# Side-chain substitutions in a minibinder against ribosomal protein uS19

A histidine on a loop marked this site on small ribosomal subunit protein uS19. Near it lay a hydrophobic patch of methionine and phenylalanine, and the surface continued along a strand to a pair of arginines.

Target sequence: MADKKVIIQKKKEFTFRGRTLEDLKRLDIREFGKLIPSRERRTLLRNTDVVETFLARSNKKIERNKRVRTHDRNIIVVPGMIGMQIGVYNGRQFNLVDIIPEMLGHRLGEFSPTRNSVKHGAAGIGATRSSASRSVK

Starting binder, 65 residues in length: GEEEEEEFRRRAAYLLYLMRYGDGEEARKARREFIRLYRRHQKPKQQAWNEEEEEEKKKKKKKKQ

Computed backbone of the complex, before any changes:
Amino acid sequence: MADKKVIIQKKKEFTFRGRTLEDLKRLDIREFGKLIPSRERRTLLRNTDVVETFLARSNKKIERNKRVRTHDRNIIVVPGMIGMQIGVYNGRQFNLVDIIPEMLGHRLGEFSPTRNSVKHGAAGIGATRSSASRSVK
Amino acid sequence: GEEEEEEFRRRAAYLLYLMRYGDGEEARKARREFIRLYRRHQKPKQQAWNEEEEEEKKKKKKKKQ
Repeated sequence: MADKKVIIQKKKEFTFRGRTLEDLKRLDIREFGKLIPSRERRTLLRNTDVVETFLARSNKKIERNKRVRTHDRNIIVVPGMIGMQIGVYNGRQFNLVDIIPEMLGHRLGEFSPTRNSVKHGAAGIGATRSSASRSVK
Repeated sequence: GEEEEEEFRRRAAYLLYLMRYGDGEEARKARREFIRLYRRHQKPKQQAWNEEEEEEKKKKKKKKQ
């Protein structure tokens, strides 16, 4: 009898660091930051106002059936964004990103790559000119 | 289908993990593979998104006449 119920109840809820989506959505930004790596946590905590403003505007647009767009590729994905469709700018166009729970803690820009290569990979090194070589003068 | 979406989610979750926690080459390979997978998965939605933007631009131009 109990074995049948166990087999039938195989739906797995997403968890992140041991917390369900409902629990994650109740965390404020600082509490969520404790669950992600320190690099992303630092970025998130420096930009909490940006993230909160983005969420507020995005929710209003969603209520109006309008599209959400952002140029800020450094926004850290927080639980309040799950299920949103966000157009993330890559320097040329907005790429549509559907936020899934597995994206928590990643930057939006990771999902909207810059167009920097053809098939032969001519310039496959991102910020190379700017970062590698202040020594180039 | 539902099975196709579940496979996408499983593969995406693994690649996203490697992008975060893999070392240099491992993370770079995972990023390239994720981008290829994700762009293929999103292609129909991206096309619809682009078409809607173009339609909005045309409507705004007509309203100004």

All structures and outcomes here were computed from a structural model and, though plausible, have not been verified by experiment.

On the binder's first helix, Leu16 rested against target Glu102, Met103, His106 and Phe111, while binder Arg20 reached target Glu40 and His106. On the second helix, Tyr38, Gln42 and Gln46 hydrogen-bonded to the backbone of the target strand running from Phe94 to Asp98. Farther along, binder Trp49, Glu52, Glu53 and Glu56 faced target Arg67 and Arg69.

Each variant was made from, and compared with, the parent sequence, meaning the best design up to that point.

## L16N/M19Y

The L16N/M19Y variant scored below the parent sequence. Binder Asn16 hydrogen-bonded to target His106 but gave up the leucine's packing, while binder Tyr19 leaned on that histidine and bonded to target Glu40. The binder also shifted position. The new polar contacts were probably a poor exchange for covering the hydrophobic patch.

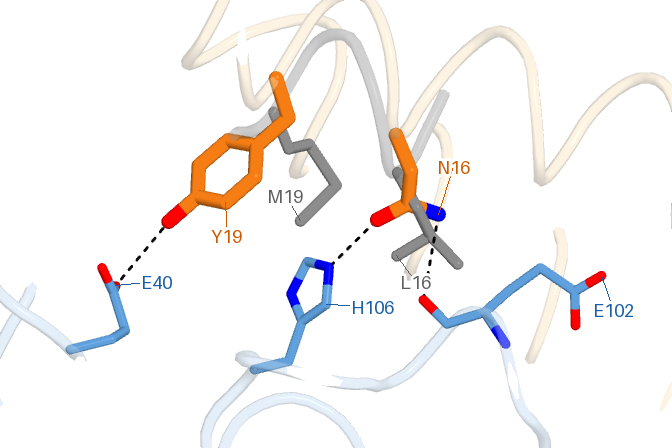
L16N/M19Y near target Glu40, Glu102 and His106, with the old binder overlaid on the new pose, old side chains in gray, new ones in orange and target residues in blue. Throughout, dashed lines are the polar contacts of just the one model drawn; only those that persist from model to model count as bonds in the text.

## R9F/L16M/Q46H/E53F

With R9F/L16M/Q46H/E53F, the design ranked far worse. It could not be placed reliably on the target, so its contacts were unknown. The replaced side chains had supplied salt bridges to target Glu102 and Arg69, hydrophobic packing and hydrogen bonds to the strand, and any of these may have mattered.

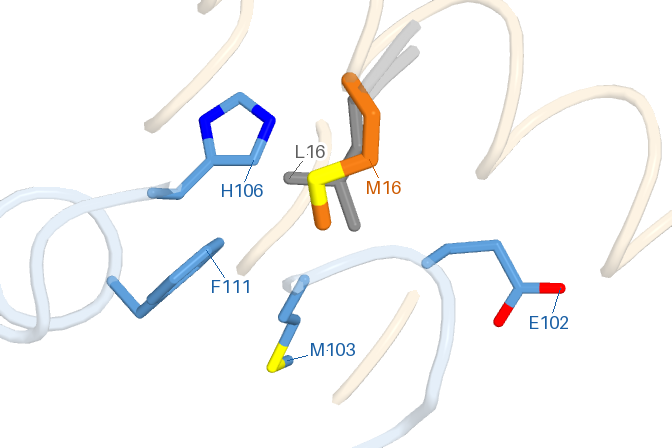
L16M with target Glu102, Met103, His106 and Phe111.

## L16I/E56W

L16I/E56W was predicted to impair binding. Binder Ile16 touched the same residues as the leucine, but Trp56 found no lasting partner where the glutamate had paired with target Arg67 and Arg69. Packing against target Pro37 and Asn95 was also reduced. Either the lost charge or the different branching of isoleucine could have been responsible.

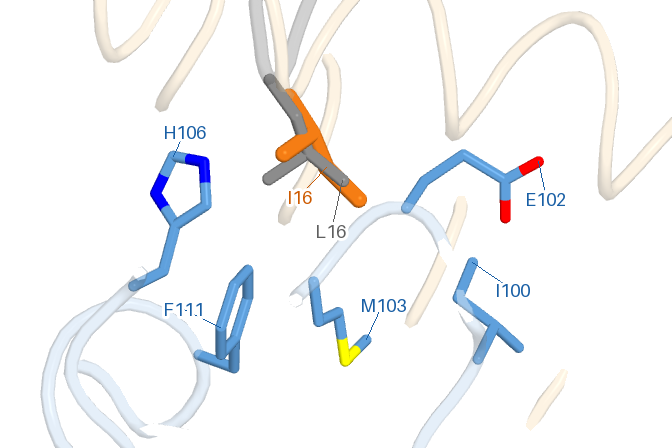
L16I among target Ile100, Glu102, Met103, His106 and Phe111.

## W49F/K63H

W49F/K63H ranked about level with the parent sequence and was not kept. Binder Phe49 retained the tryptophan's contacts with target Arg67 and Leu96, exchanging Arg69 and Gly87 for Phe94. Binder position 63 stayed off the interface. A smaller aromatic ring appeared sufficient at position 49.

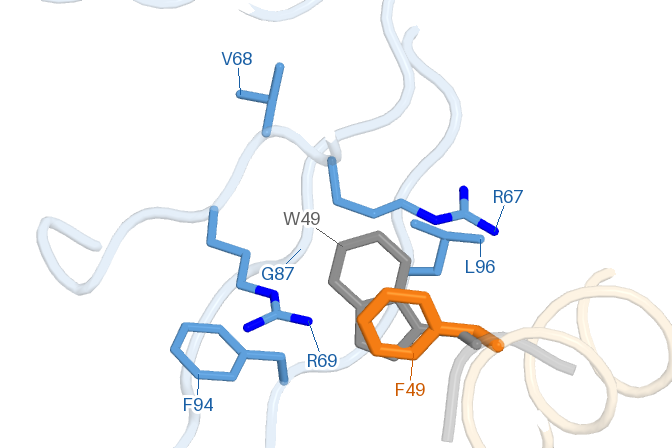
W49F beside target Arg67, Arg69, Gly87, Phe94 and Leu96.

## I35L/Y38L/E51R/K64H

The score was essentially unchanged by I35L/Y38L/E51R/K64H, so the parent sequence stood. Both new leucines reached target Phe111, while binder positions 51 and 64 had no regular partner. The tyrosine's hydrogen bond to the backbone of target Asp98 disappeared, as did strand bonds from binder Gln42 and Gln46. Added hydrophobic packing may have offset those losses.

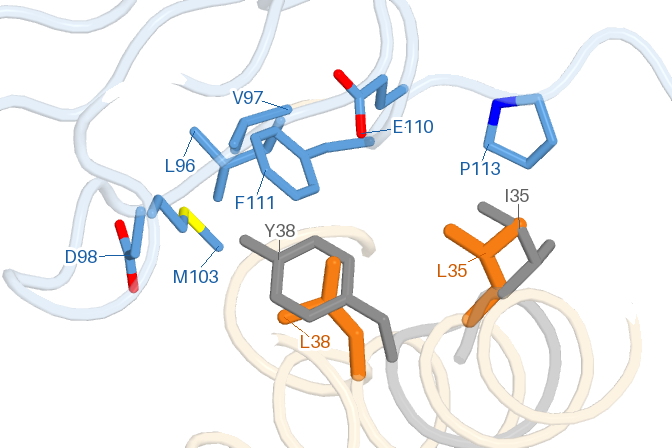
Y38L and I35L with target Val97, Asp98, Met103, Phe111 and Pro113.

## L16H/Y21W/F34Y/K45L

L16H/Y21W/F34Y/K45L scored far below the parent sequence, and no trustworthy arrangement of the complex emerged. Binder Leu16 and Phe34 had both lain against target Phe111, and binder Lys45 had paired with target Asp98. Making the hydrophobic contact more polar while removing that salt bridge was a plausible cause.

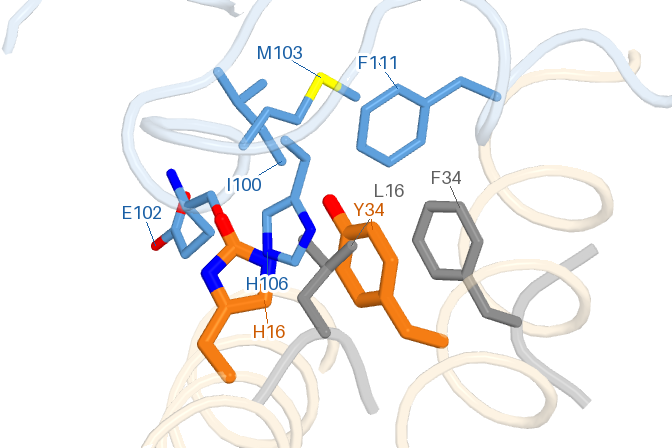
L16H and F34Y near target Glu102, Met103, His106 and Phe111.

## L16Y/E53M

The L16Y/E53M variant was expected to be a weaker binder. Its position on the target was uncertain. Tyrosine may have been too bulky for the leucine's place beside target Met103, and methionine could not replace the salt bridge from binder Glu53 to target Arg69.

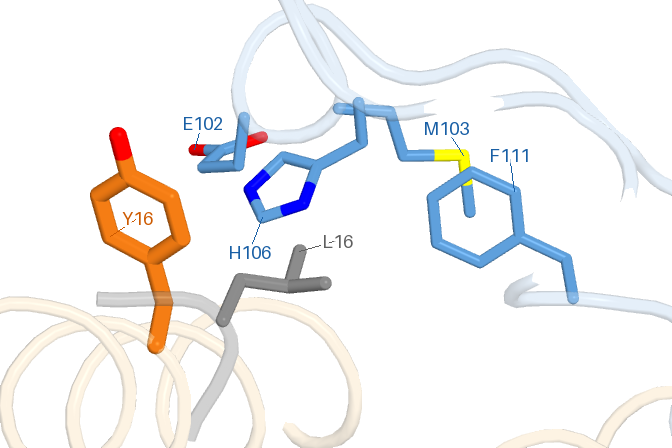
L16Y overlaid on the earlier pose, with target Glu102, Met103, His106 and Phe111.

## L16S/E53W

L16S/E53W was inferior by the score. Binder Ser16 hydrogen-bonded to the backbone of target Glu102 but no longer reached Met103, His106 or Phe111, and the pose moved. Binder Trp53 lay against target Arg69 and Phe94 in place of a salt bridge. Serine was probably too small and polar for the patch, though the lost charge may also have contributed.

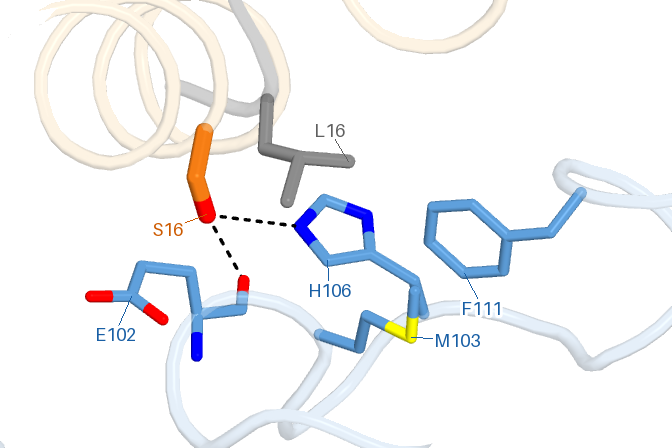
L16S facing target Glu102, Met103, His106 and Phe111.

## Y21T/Q46V/W49Q/E52Q

Together, Y21T/Q46V/W49Q/E52Q were predicted to impair binding severely. The model gave no dependable placement. On chemical grounds, valine could not reproduce the bonds from binder Gln46 to the strand, and the new glutamines offered neither a ring for target Leu96 nor a charge for target Arg67.

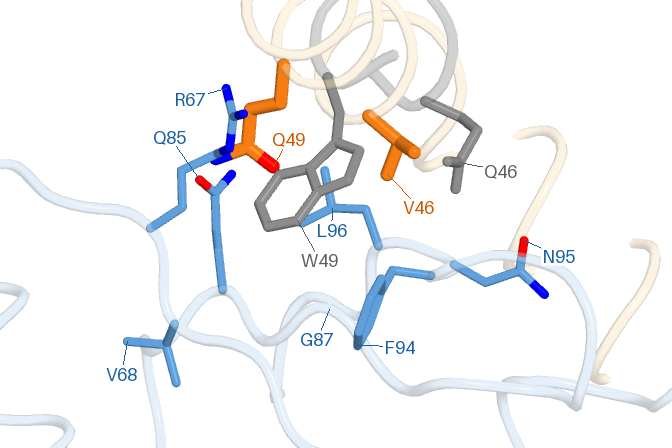
W49Q and Q46V overlaid on the earlier pose, with target Arg67, Gly87, Phe94, Asn95 and Leu96.

## F8S/N50D

F8S/N50D ranked worse, and the geometry of its complex was unresolved. Binder Phe8 had only grazed target Ile100, and binder Asn50 had made no persistent contact, so the contacts did not explain this result.

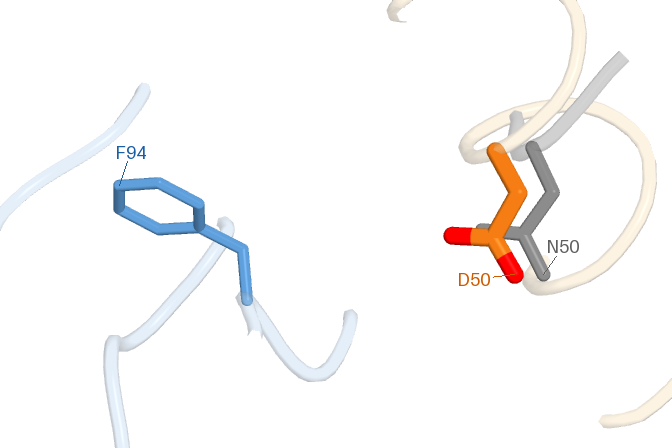
N50D beside target Phe94.

## Y21V/E53W

The parent sequence scored above Y21V/E53W, which could not be positioned with confidence. Binder Tyr21 had merely brushed target Pro37, whereas binder Glu53 had paired with target Arg69. Losing that pairing was the more obvious suspect, but the two effects could not be separated.

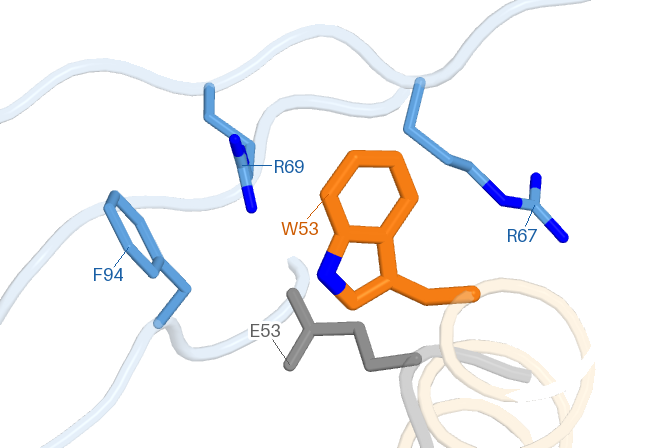
E53W with target Arg67, Arg69 and Phe94.

## L16Y/R20L/E52Y/E53Y

Weaker binding was predicted for L16Y/R20L/E52Y/E53Y, and its pose was too doubtful to interpret. The substitutions altered the side chains around target His106 and removed acidic partners of target Arg67 and Arg69, so both ends of the interface may have suffered.

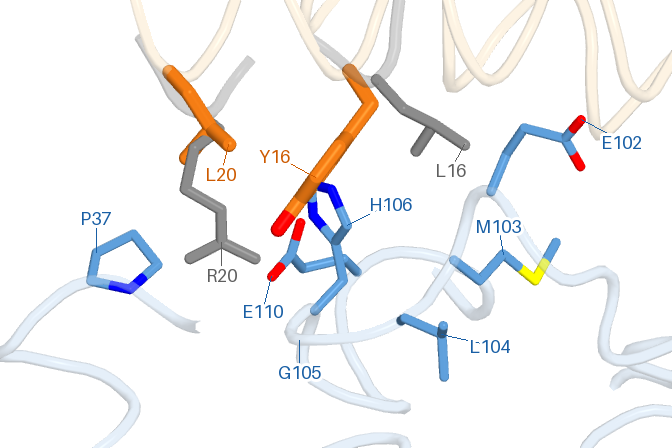
L16Y and R20L overlaid on the earlier pose, with target Pro37, Glu102, Met103, Gly105 and His106.

## R20M/E52A

R20M/E52A scored above the parent sequence and replaced it. Binder Met20 gave up the arginine's salt bridge and hydrogen bonds but fitted against target Pro37, Glu40, Gly105 and His106. The backbone of binder Leu16 gained a hydrogen bond to that histidine. Binder Ala52, lacking the glutamate's charge, only skimmed target Arg67.

The design thus advanced while losing salt bridges. Exposed ion pairs often contribute little, because their charges are already well served by water, and a flexible nonpolar chain may have suited this loop better. Neither substitution was tested alone.

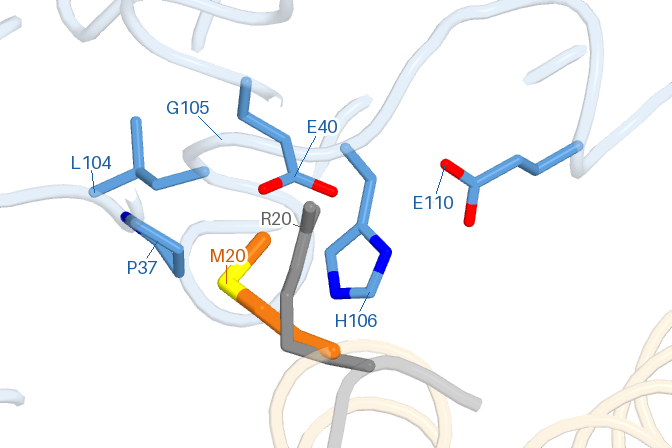
R20M among target Pro37, Glu40, Gly105 and His106.

## E6R/A27R/I35L/W49F

Adding E6R/A27R/I35L/W49F was predicted to improve binding, and all four joined R20M/E52A in the parent sequence. Binder Phe49 sat against target Arg67, Arg69 and Leu96, now touching Phe94 instead of Gly87. Target Arg67 gained packing and a backbone hydrogen bond with binder Ala52, plus a salt bridge with binder Glu53.

Binder Leu35 kept the contact with target Pro113, binder Arg6 had no stable partner, and binder Arg27 came close to the like-charged target Arg39. A better fit around Arg67 may have helped, but W49F and I35L had each appeared in a neutral variant, so no single substitution could be credited.

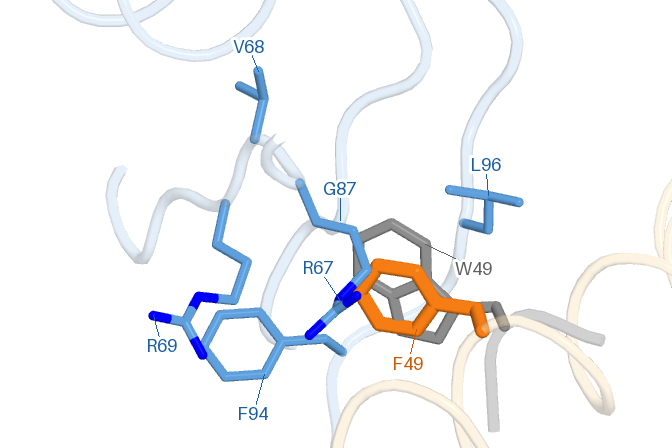
W49F with target Arg67, Arg69, Gly87, Phe94 and Leu96.

## E25R/R39M/Q42N/A52E

E25R/R39M/Q42N/A52E ranked worse than the new parent sequence. Binder Met39 gained a contact with target Pro113, and binder Arg25 remained unengaged. The shorter Asn42 held the backbone of target Leu96 but lost Asp98. Binder Glu52 recovered its salt bridge to target Arg67 while binder Glu53 and Glu56 lost theirs, suggesting that the acids competed for one arginine.

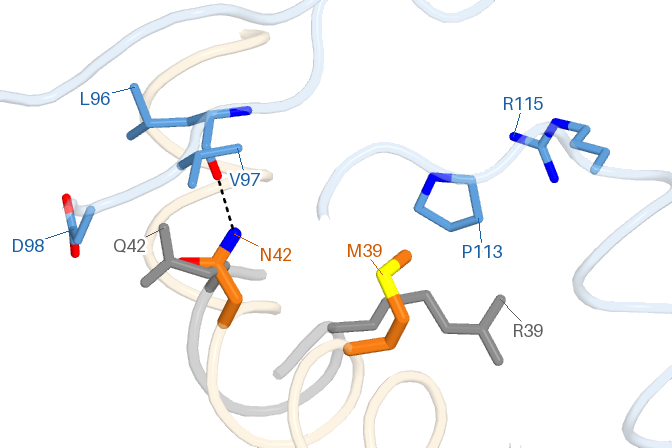
Q42N and R39M with target Leu96, Asp98 and Pro113.

## R39M/N50D

By the score, R39M/N50D was inferior. Binder Met39 again reached target Pro113, and binder Asp50, like the asparagine, made only glancing contact with target Phe94. Nothing in these contacts accounted for the decline.

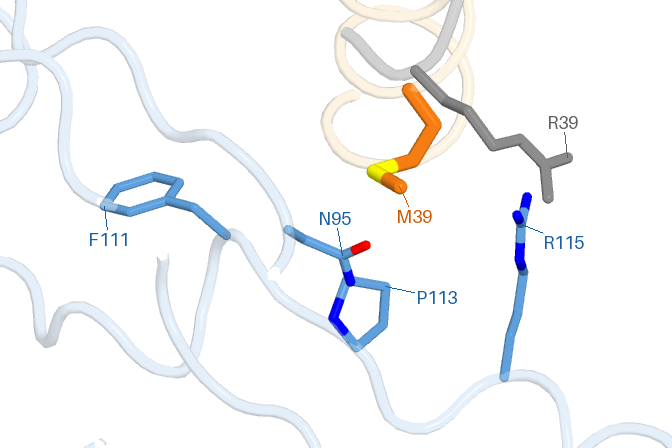
R39M near target Phe111, Pro113 and Arg115.

## M20S/Q42R/K45L/E53W

M20S/Q42R/K45L/E53W was expected to be a much weaker binder. Binder Ser20 hydrogen-bonded to target His106 but lost the methionine's packing. Binder Arg42 took over the salt bridge to target Asp98 that Leu45 could not make, abandoning the bond to the strand backbone. Binder Trp53 rested on target Arg69 without the glutamate's ion pairs. The large drop probably reflected several of these losses.

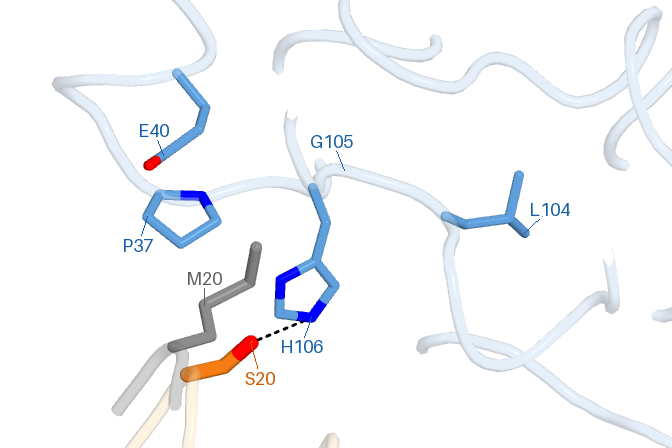
M20S beside target Pro37, Gly105 and His106.

## R39F/Q42N/A52E/K60G

The R39F/Q42N/A52E/K60G variant scored far below the parent sequence. Binder Phe39 touched target Pro113, but binder Asn42 again lost target Asp98, and binder Glu52 displaced its neighbours from target Arg67. Binder position 60 was outside the interface, although glycine there could have destabilized the helix.

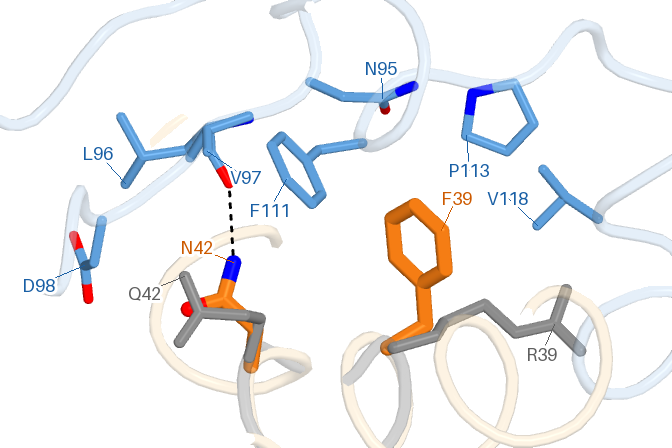
Q42N and R39F with target Leu96, Asp98, Phe111 and Pro113.

## Q42N/A52E

On its own, the pair Q42N/A52E ranked worse. Binder Asn42 lacked the hydrogen bond to target Asp98, and binder Glu52 paired with target Arg67 at the expense of binder Glu53 and Glu56. The pair therefore sufficed for a decline, although its members were not separated. The steeper fall with R39F/K60G added suggested a further cost from one or both of those substitutions.

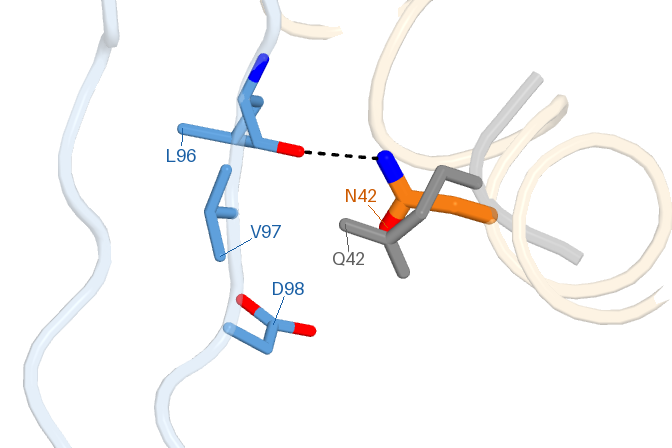
Q42N alongside target Leu96, Val97 and Asp98.

## The final design: E6R/R20M/A27R/I35L/W49F/E52A

The best design combined R20M/E52A with E6R/A27R/I35L/W49F. It ranked far better than the starting binder, and its interface was predicted with confidence.

Final sequence: GEEEEREFRRRAAYLLYLMMYGDGEERRKARREFLRLYRRHQKPKQQAFNEAEEEEKKKKKKKKQ

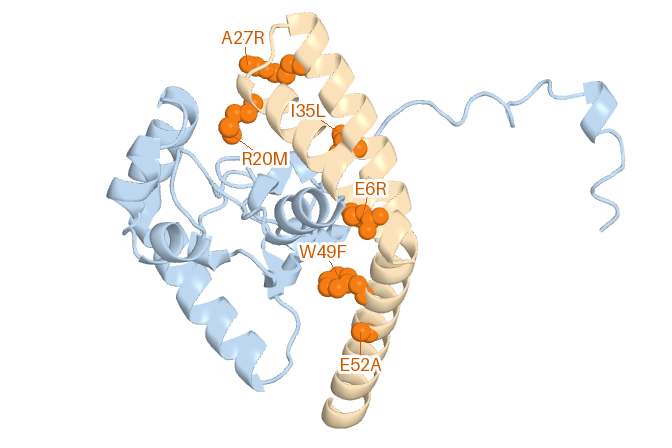
The whole final complex, with the target in pale blue, the binder in pale orange and side chains that differ from the start as orange spheres.

## What the predictions favored

Around target His106, Met103 and Phe111, the predictions favored medium-sized nonpolar side chains: leucine at binder position 16 and methionine at 20, supported by Phe34 and by leucine or isoleucine at 35. Every variant that replaced Leu16 ranked worse, though each carried other substitutions too.

Along the target strand, the favored arrangement had binder Gln42 and Gln46 reaching the backbone and Lys45 pairing with target Asp98. Binder position 38 covered target Met103 with tyrosine, and leucine was tolerated in one combination. At target Arg67 and Arg69, the best design offered an aromatic ring at binder position 49, a small alanine at 52, and glutamates at 53 and 56.

Since all substitutions came in groups, the warnings remained inferences. The predictions argued against polar or bulky residues at binder position 16, replacing the acids at 53 or 56 with hydrophobic side chains, and shortening Gln42 while restoring an acid at 52. Reaching for target Pro113 with a hydrophobic residue at binder position 39 added a contact, but never produced a better-ranked design.